The target is an ester cyclase from Actinomycetes, possibly one domain of it: MSGPAEAVSTRNAEVVRRYLRVFETRNVAELVAEDVLVHGATSHVRGRHHPEQAVLTPGLSNCRVQVDDFFAAADRVSVACTLTYTHDRSGKDLTMSGLKSYRLHDGRVVEFWGETDLYGMLRQAGLLPEQIPSF

The starting binder is a nanobody: EVQLVESGGGLVQPGGSLRLSCTTSTSLFELLNMGWYRQAPGKQRELVASINGVGITNYADSMKGRFTISRDNARNTVFLEMNNLTTEDTAVYYCNAVLWLLDTPLGVYWGQGTQVTVSS

The predicted pose of the binder on its target:
Amino acid sequence: MSGPAEAVSTRNAEVVRRYLRVFETRNVAELVAEDVLVHGATSHVRGRHHPEQAVLTPGLSNCRVQVDDFFAAADRVSVACTLTYTHDRSGKDLTMSGLKSYRLHDGRVVEFWGETDLYGMLRQAGLLPEQIPSF
Amino acid sequence: EVQLVESGGGLVQPGGSLRLSCTTSTSLFELLNMGWYRQAPGKQRELVASINGVGITNYADSMKGRFTISRDNARNTVFLEMNNLTTEDTAVYYCNAVLWLLDTPLGVYWGQGTQVTVSS
Repeated sequence: MSGPAEAVSTRNAEVVRRYLRVFETRNVAELVAEDVLVHGATSHVRGRHHPEQAVLTPGLSNCRVQVDDFFAAADRVSVACTLTYTHDRSGKDLTMSGLKSYRLHDGRVVEFWGETDLYGMLRQAGLLPEQIPSF
Repeated sequence: EVQLVESGGGLVQPGGSLRLSCTTSTSLFELLNMGWYRQAPGKQRELVASINGVGITNYADSMKGRFTISRDNARNTVFLEMNNLTTEDTAVYYCNAVLWLLDTPLGVYWGQGTQVTVSS
């Protein structure tokens, strides 16, 4: 059970659990490597200033992350989550699912991937066009 | 698709100033982290400054105090004011936009670049 690899994965899990609260805490610099690589669906960026600036999303407030499923092994952590937040202009409460994967080194996130439900967000916010093509 | 149009580059004497502009049309401008990068001949592209939708800025250490990034969300425009220019600031300056949904980058977009030349 216990050994160096399991202690590392336990510590990595703790780092990610703290990072998932970043929209409340704004604490990126302690948890994320300066040269972090962040992946989206078809794009990537490098540098901690990107997530530091992204956690302050204009027009959205009360952003919270609920963990729905969580797995940690070796240098990787995977999370299924539900994000909730308020769209300030409309006053609507929005809900969005997310899938996130993290790679860690020396107790810091060095790489992460994320998928979030942009379509669902736009629909709930009333920003989709009136007609959506069938397939 | 986000398209970026830069303007304001040109030739300037050492000690001079320039103001670069980058305009885009998108209903998602508030979700764009906007930035300026530069690339001098034979060098890697480097961050100059970036600014998020609420106006929080980040500057490369060498640019602090001389360069100011700002944005006008009503006009979908980001600016870079460059002061006390030296020949070492000669480079192509690129507008950059990263579309964020919370902590996820959905797209990365680049302008064609605008040349800034500082010479006597």

Numbering is sequential along each chain, with no antibody scheme. The target's site includes helical residues Phe23, His49 to Ala54, Leu118 and Met121, and strand residues Val38, Val45, Tyr85, Met96 and Lys100. All structures and effects on binding here are computed, not measured. Each step replaces binder residues in the parent sequence, the best design so far.

## Step 1: CDR1

Q: Does changing Leu31 to Phe affect binding?

A: It doesn't appear to in the prediction. Leu grazes target Thr57 and Met121, while Phe rests on Thr57 and Leu60. Binder Glu30 loses its salt bridge to target Arg89, possibly offsetting the added packing. Leu31 stays.

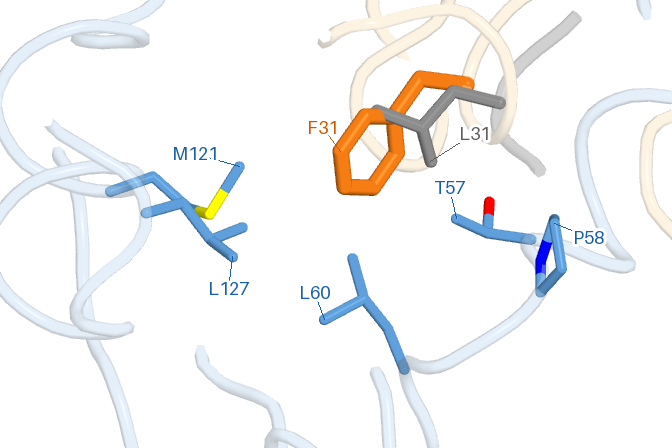
Leu31 to Phe near target Thr57, Leu60 and Met121, with the old side chain gray, the new one orange and target residues blue. Here and below, any dashes link polar atoms that lie close in one sampled model; the description keeps to bonds found in a majority of the models.

## Step 2: CDR3

Q: How does Pro105 to Arg affect affinity?

A: It has no discernible predicted effect. Pro lies against target Val38, whereas Arg packs against Val45 and hydrogen-bonds to Gly40, Ala41 and Ser43. The binder shifts and Ser50 loses its hydrogen bond to target Gln53, so gains and losses may cancel. Pro105 stays.

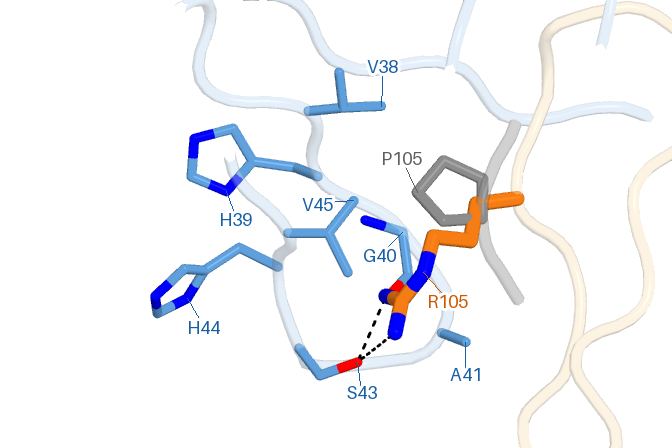
Pro105 to Arg beside target Val38 through Val45.

## Step 3: CDR2 and CDR3

Q: What do Asn58 to Asp and Leu106 to Phe do to binding?

A: They impair predicted binding. Asn58 packs against target His49, which Asp only brushes. Phe106 keeps Leu's contact with target Leu118 and adds a backbone hydrogen bond to Ala41. The looser His49 contact may be the cost, but neither replacement is tested alone. Both are dropped.

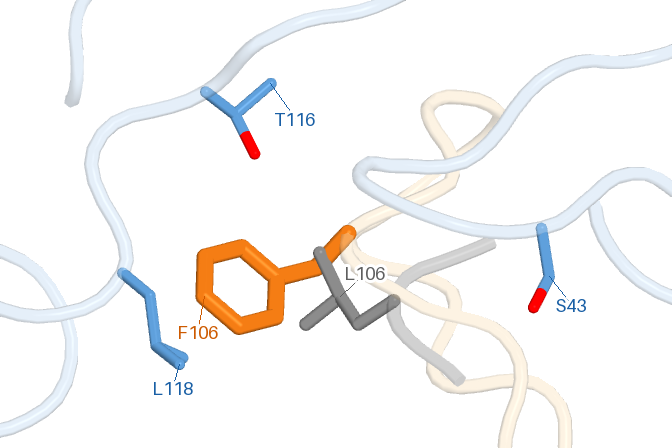
Leu106 to Phe near target Ser43, Thr116 and Leu118.

## Step 4: CDR3

Q: Does binding get worse or better with Leu101 to Met and Val108 to His?

A: Worse, the model suggests. Met101 keeps target Leu118 and Met121 but loses Met96. Val108 lies along target Ser43, His44 and Val45; His packs only against Val45, while hydrogen-bonding to the His44 backbone. That bond may not repay the lost packing. Neither replacement is kept.

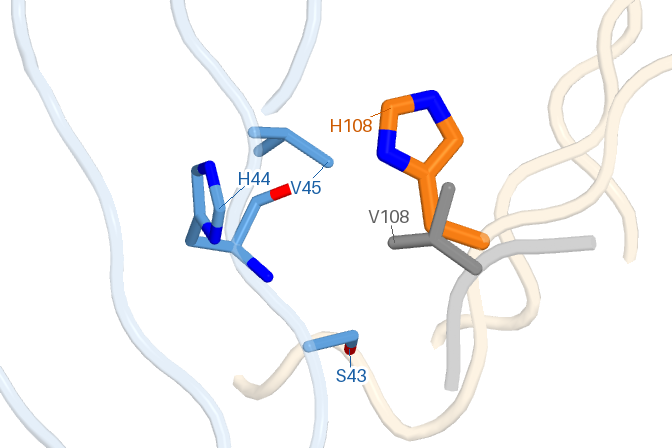
Val108 to His beside target Ser43, His44 and Val45.

## Step 5: CDR2

Q: Would you expect Ser50 to Lys with Asn52 to Gln to destabilise the complex?

A: Yes, it is predicted to be much less stable. Both original residues hydrogen-bond to target Gln53. Lys50 still does, but Gln52 loses the bond to its backbone, as the binder shifts and Ile56 loses its own bond to Gln53. Longer side chains probably disturb this close fit. Both are discarded.

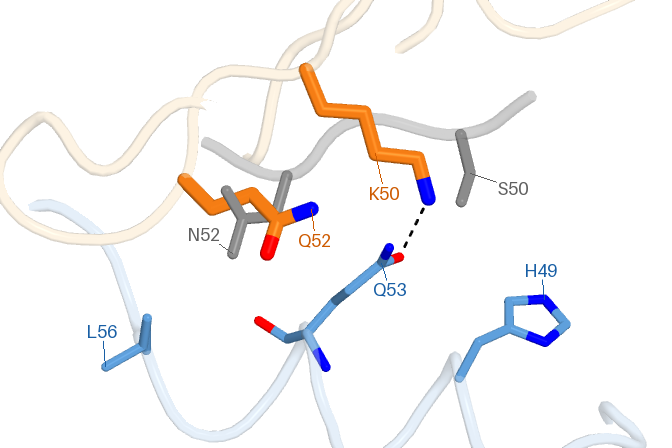
Ser50 to Lys and Asn52 to Gln near target His49, Gln53 and Leu56.

## Step 6: CDR2

Q: True or false: Ile51 to Val would favor binding?

A: False; predicted binding is unaffected. Either residue makes only glancing contact with target Gln53, so losing a methyl group probably matters little. The salt bridge from binder Glu30 to target Arg89 disappears without evident cost. Ile51 stays.

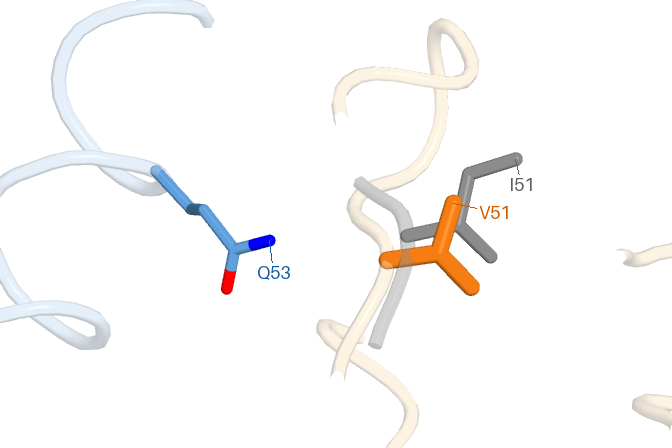
Ile51 to Val near target Gln53.

## Step 7: CDR3

Q: Does Asp103 to Val affect binding?

A: Apparently not, in the model. Asp packs against target Phe23 and forms a salt bridge with Lys100, while Val only skims them. Binder Thr104 gains a hydrogen bond to Lys100, which may compensate. The parent sequence is unchanged.

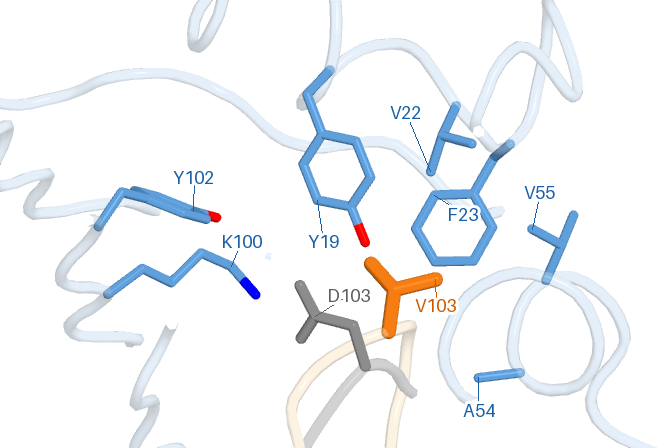
Asp103 to Val near target Tyr19, Val22, Phe23 and Lys100.

## Step 8: CDR3

Q: How do Leu102 to Phe and Asp103 to Glu affect affinity?

A: Predicted affinity increases. Leu102 touches target Phe23, Leu60, Cys63, Leu83 and Tyr85. Phe keeps Leu60 and Tyr85 and trades the others for Met96, Leu118 and Met121. Glu103 retains Phe23 but lacks the Lys100 salt bridge. An aromatic ring plausibly suits this hydrophobic pocket, though the credit belongs to the pair. Both enter the parent sequence.

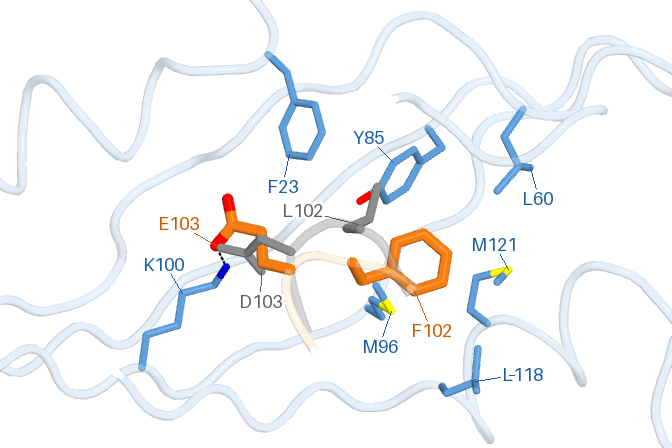
Leu102 to Phe and Asp103 to Glu among target Phe23, Tyr85, Met96, Lys100 and Leu118.

## Step 9: CDR3

Q: What does Pro105 to Phe do to binding?

A: It greatly impairs modelled binding. Pro now contacts target Val38, His39, Gly40 and Val45, and Phe adds Ser43 and His44. However, binder Phe102 loses target Leu118 and Met121, suggesting that the rigid, bulky ring at 105 unsettles the loop. Pro105 stays.

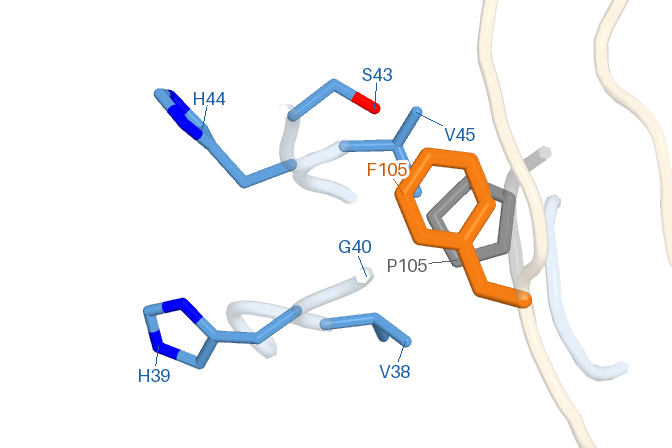
Pro105 to Phe beside target Val38 to Gly40 and Ser43 to Val45.

## Step 10: CDR3

Q: Does binding get worse or better with Pro105 to Ser?

A: Far worse, by prediction. The binder can no longer be placed reliably, so there are no new contacts to interpret. Small, polar Ser may supply neither Pro's packing around target Val38 nor Arg's reach. It is dropped.

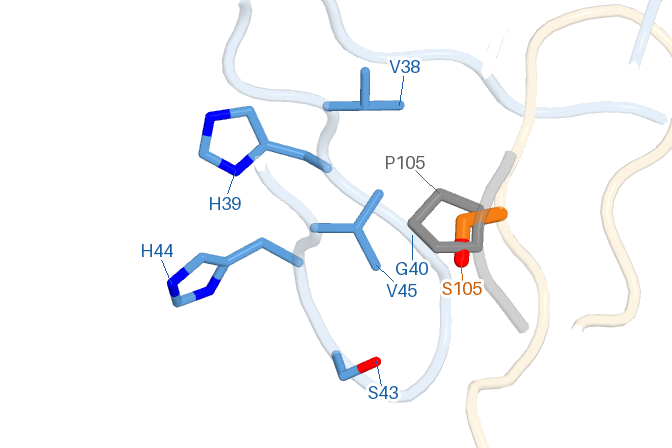
Pro105 to Ser, with target Val38, Gly40 and Val45.

## Step 11: CDR3

Q: Would you expect Glu103 to Leu to destabilise the complex?

A: No, computed stability stays about the same. Leu keeps Glu's contact with target Phe23 and adds Tyr19, Val22, Ala54 and Val55. The binder shifts and its Phe102 loses target Leu60 and Leu118, perhaps cancelling the benefit. Glu103 stays.

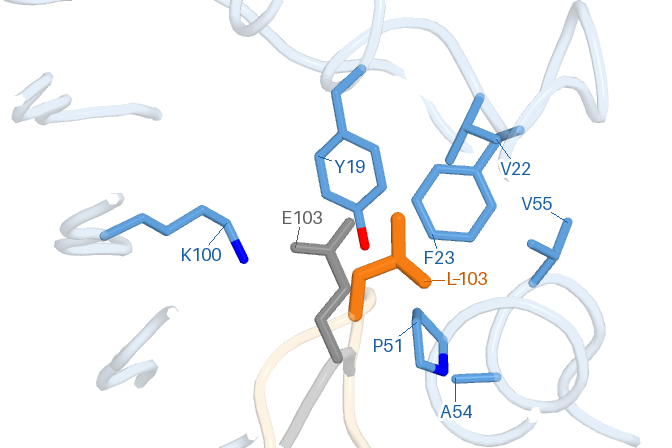
Glu103 to Leu near target Tyr19, Val22, Phe23, Ala54 and Val55.

## Step 12: CDR3

Q: True or false: relative to the parent sequence, Pro105 to Ile would favor binding?

A: True, as predicted. Ile keeps target Val38 and Gly40 but gives up His39 and Val45. Elsewhere, binder Tyr37 gains a hydrogen bond to target His50, and the backbone of binder Phe102 gains one to target Thr116. Ile may preserve hydrophobic packing while letting the loop settle better. It is carried forward.

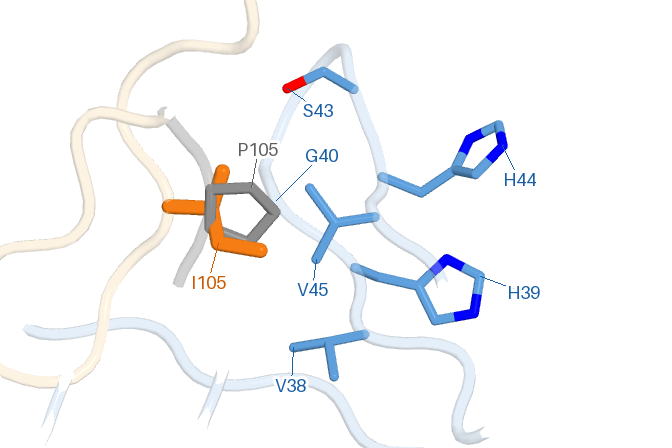
Pro105 to Ile beside target Val38, His39, Gly40 and Val45.

## Step 13: CDR3

Q: Do Val98 to Leu and Trp100 to Val affect binding?

A: They seem to: predicted binding weakens sharply, and no trustworthy arrangement of the complex emerges. In the parent sequence, Val98 meets target Val45, and Trp100 spans Val38, His50, Pro51, Ala54 and Phe112. Losing that broad ring is the likelier cause, although Leu98 may contribute. Both are discarded.

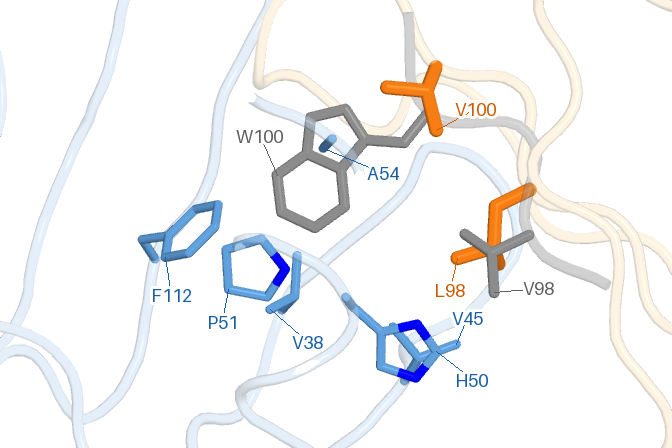
Val98 to Leu and Trp100 to Val, with target Val38, Val45, His50 and Phe112.

## Step 14: CDR1

Q: How does Glu30 to Ser affect affinity?

A: Computed affinity increases. Both residues lie just within reach of target Pro58, and Glu's earlier salt bridge to Arg89 is already absent. The contacts do not explain the gain. Ser30 joins the parent sequence.

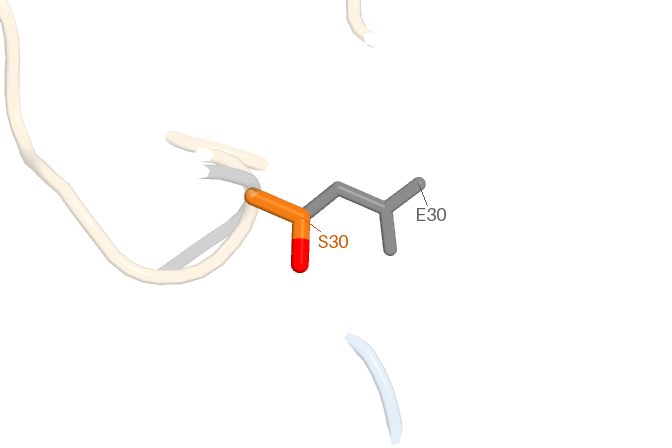
Glu30 to Ser, with no target residue close enough to draw.

## Step 15: CDR2 and CDR3

Q: What do Val54 to Asp and Phe102 to Leu do to binding?

A: They severely impair predicted binding. Val54 packs against target Leu56 and Pro58, which charged Asp leaves for Val55. Leu102 keeps most of Phe's pocket contacts but loses target Leu94, and its backbone bonds to Thr57 instead of Thr116. Either loss of hydrophobic contact could be responsible. Neither replacement is kept.

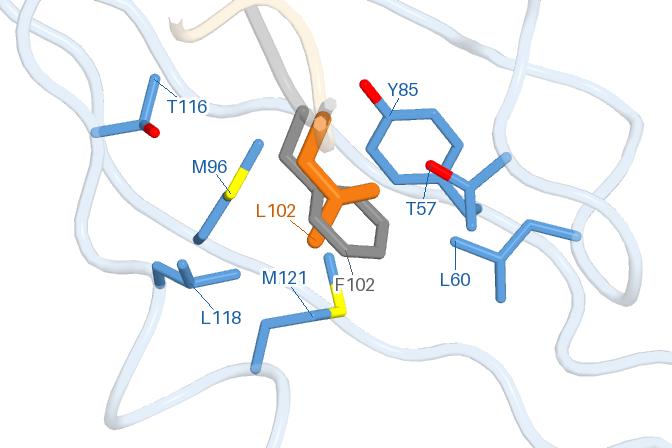
Phe102 to Leu among target Thr57, Leu60, Tyr85, Met96 and Thr116.

## Step 16: CDR3

Q: Does binding get worse or better with Glu103 to Lys?

A: Much worse, according to the model. In this parent sequence, Glu packs against target Phe23 and Leu83 and forms a salt bridge with Lys100. Lys keeps those two packing partners but exchanges the bridge for a backbone hydrogen bond, and binder Phe102 and Thr104 lose backbone-mediated bonds to target Thr116. Since uncharged Val and Leu are tolerated in earlier steps, repulsion from target Lys100 is a likely cause. Glu103 stays.

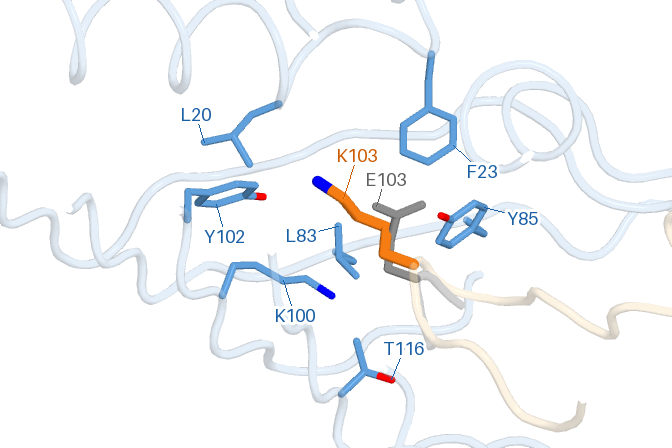
Glu103 to Lys near target Phe23, Leu83, Lys100 and Thr116.

## The resulting design

The best design carries Glu30 to Ser, Leu102 to Phe, Asp103 to Glu and Pro105 to Ile. It has a confidently modelled interface and is predicted to bind far better than the start.

Its sequence is: EVQLVESGGGLVQPGGSLRLSCTTSTSLFSLLNMGWYRQAPGKQRELVASINGVGITNYADSMKGRFTISRDNARNTVFLEMNNLTTEDTAVYYCNAVLWLFETILGVYWGQGTQVTVSS

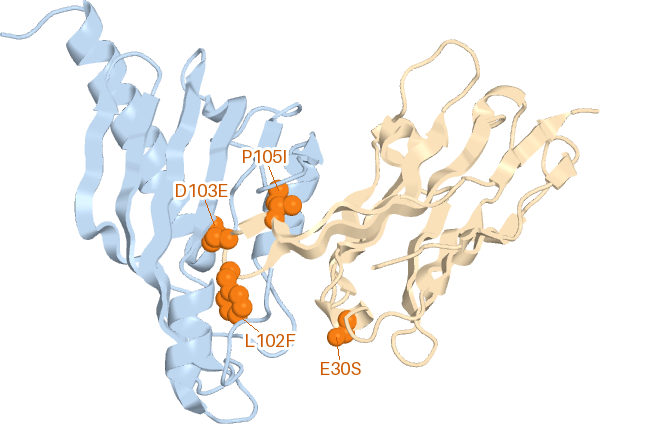
The final complex, with the target pale blue, the binder pale orange and side chains that differ from the start as orange spheres.

Q: What does this target want from a binder?

A: The predictions favor a largely hydrophobic CDR3. Trp100 covers the target surface around Val38 and His50, and Phe102 fills the pocket lined by Leu60, Tyr85, Met96, Leu118 and Met121, though neither is tested alone. Binder position 103 accepts an acidic or aliphatic side chain near target Phe23 and Lys100. Position 105 does best with medium-sized, hydrophobic Ile against target Val38 and Gly40.

In CDR2, the predictions favor keeping short, polar Ser50 and Asn52 at target Gln53, and hydrophobic Val54 at Leu56 and Pro58. In CDR1, Ser is preferred to Glu at 30.

They disfavor Lys at 103, Phe or Ser at 105, and the paired replacements that shrink Trp100 or Phe102 or lengthen Ser50 and Asn52. Extra contacts at one position seem of little use when they loosen the binder's hold elsewhere.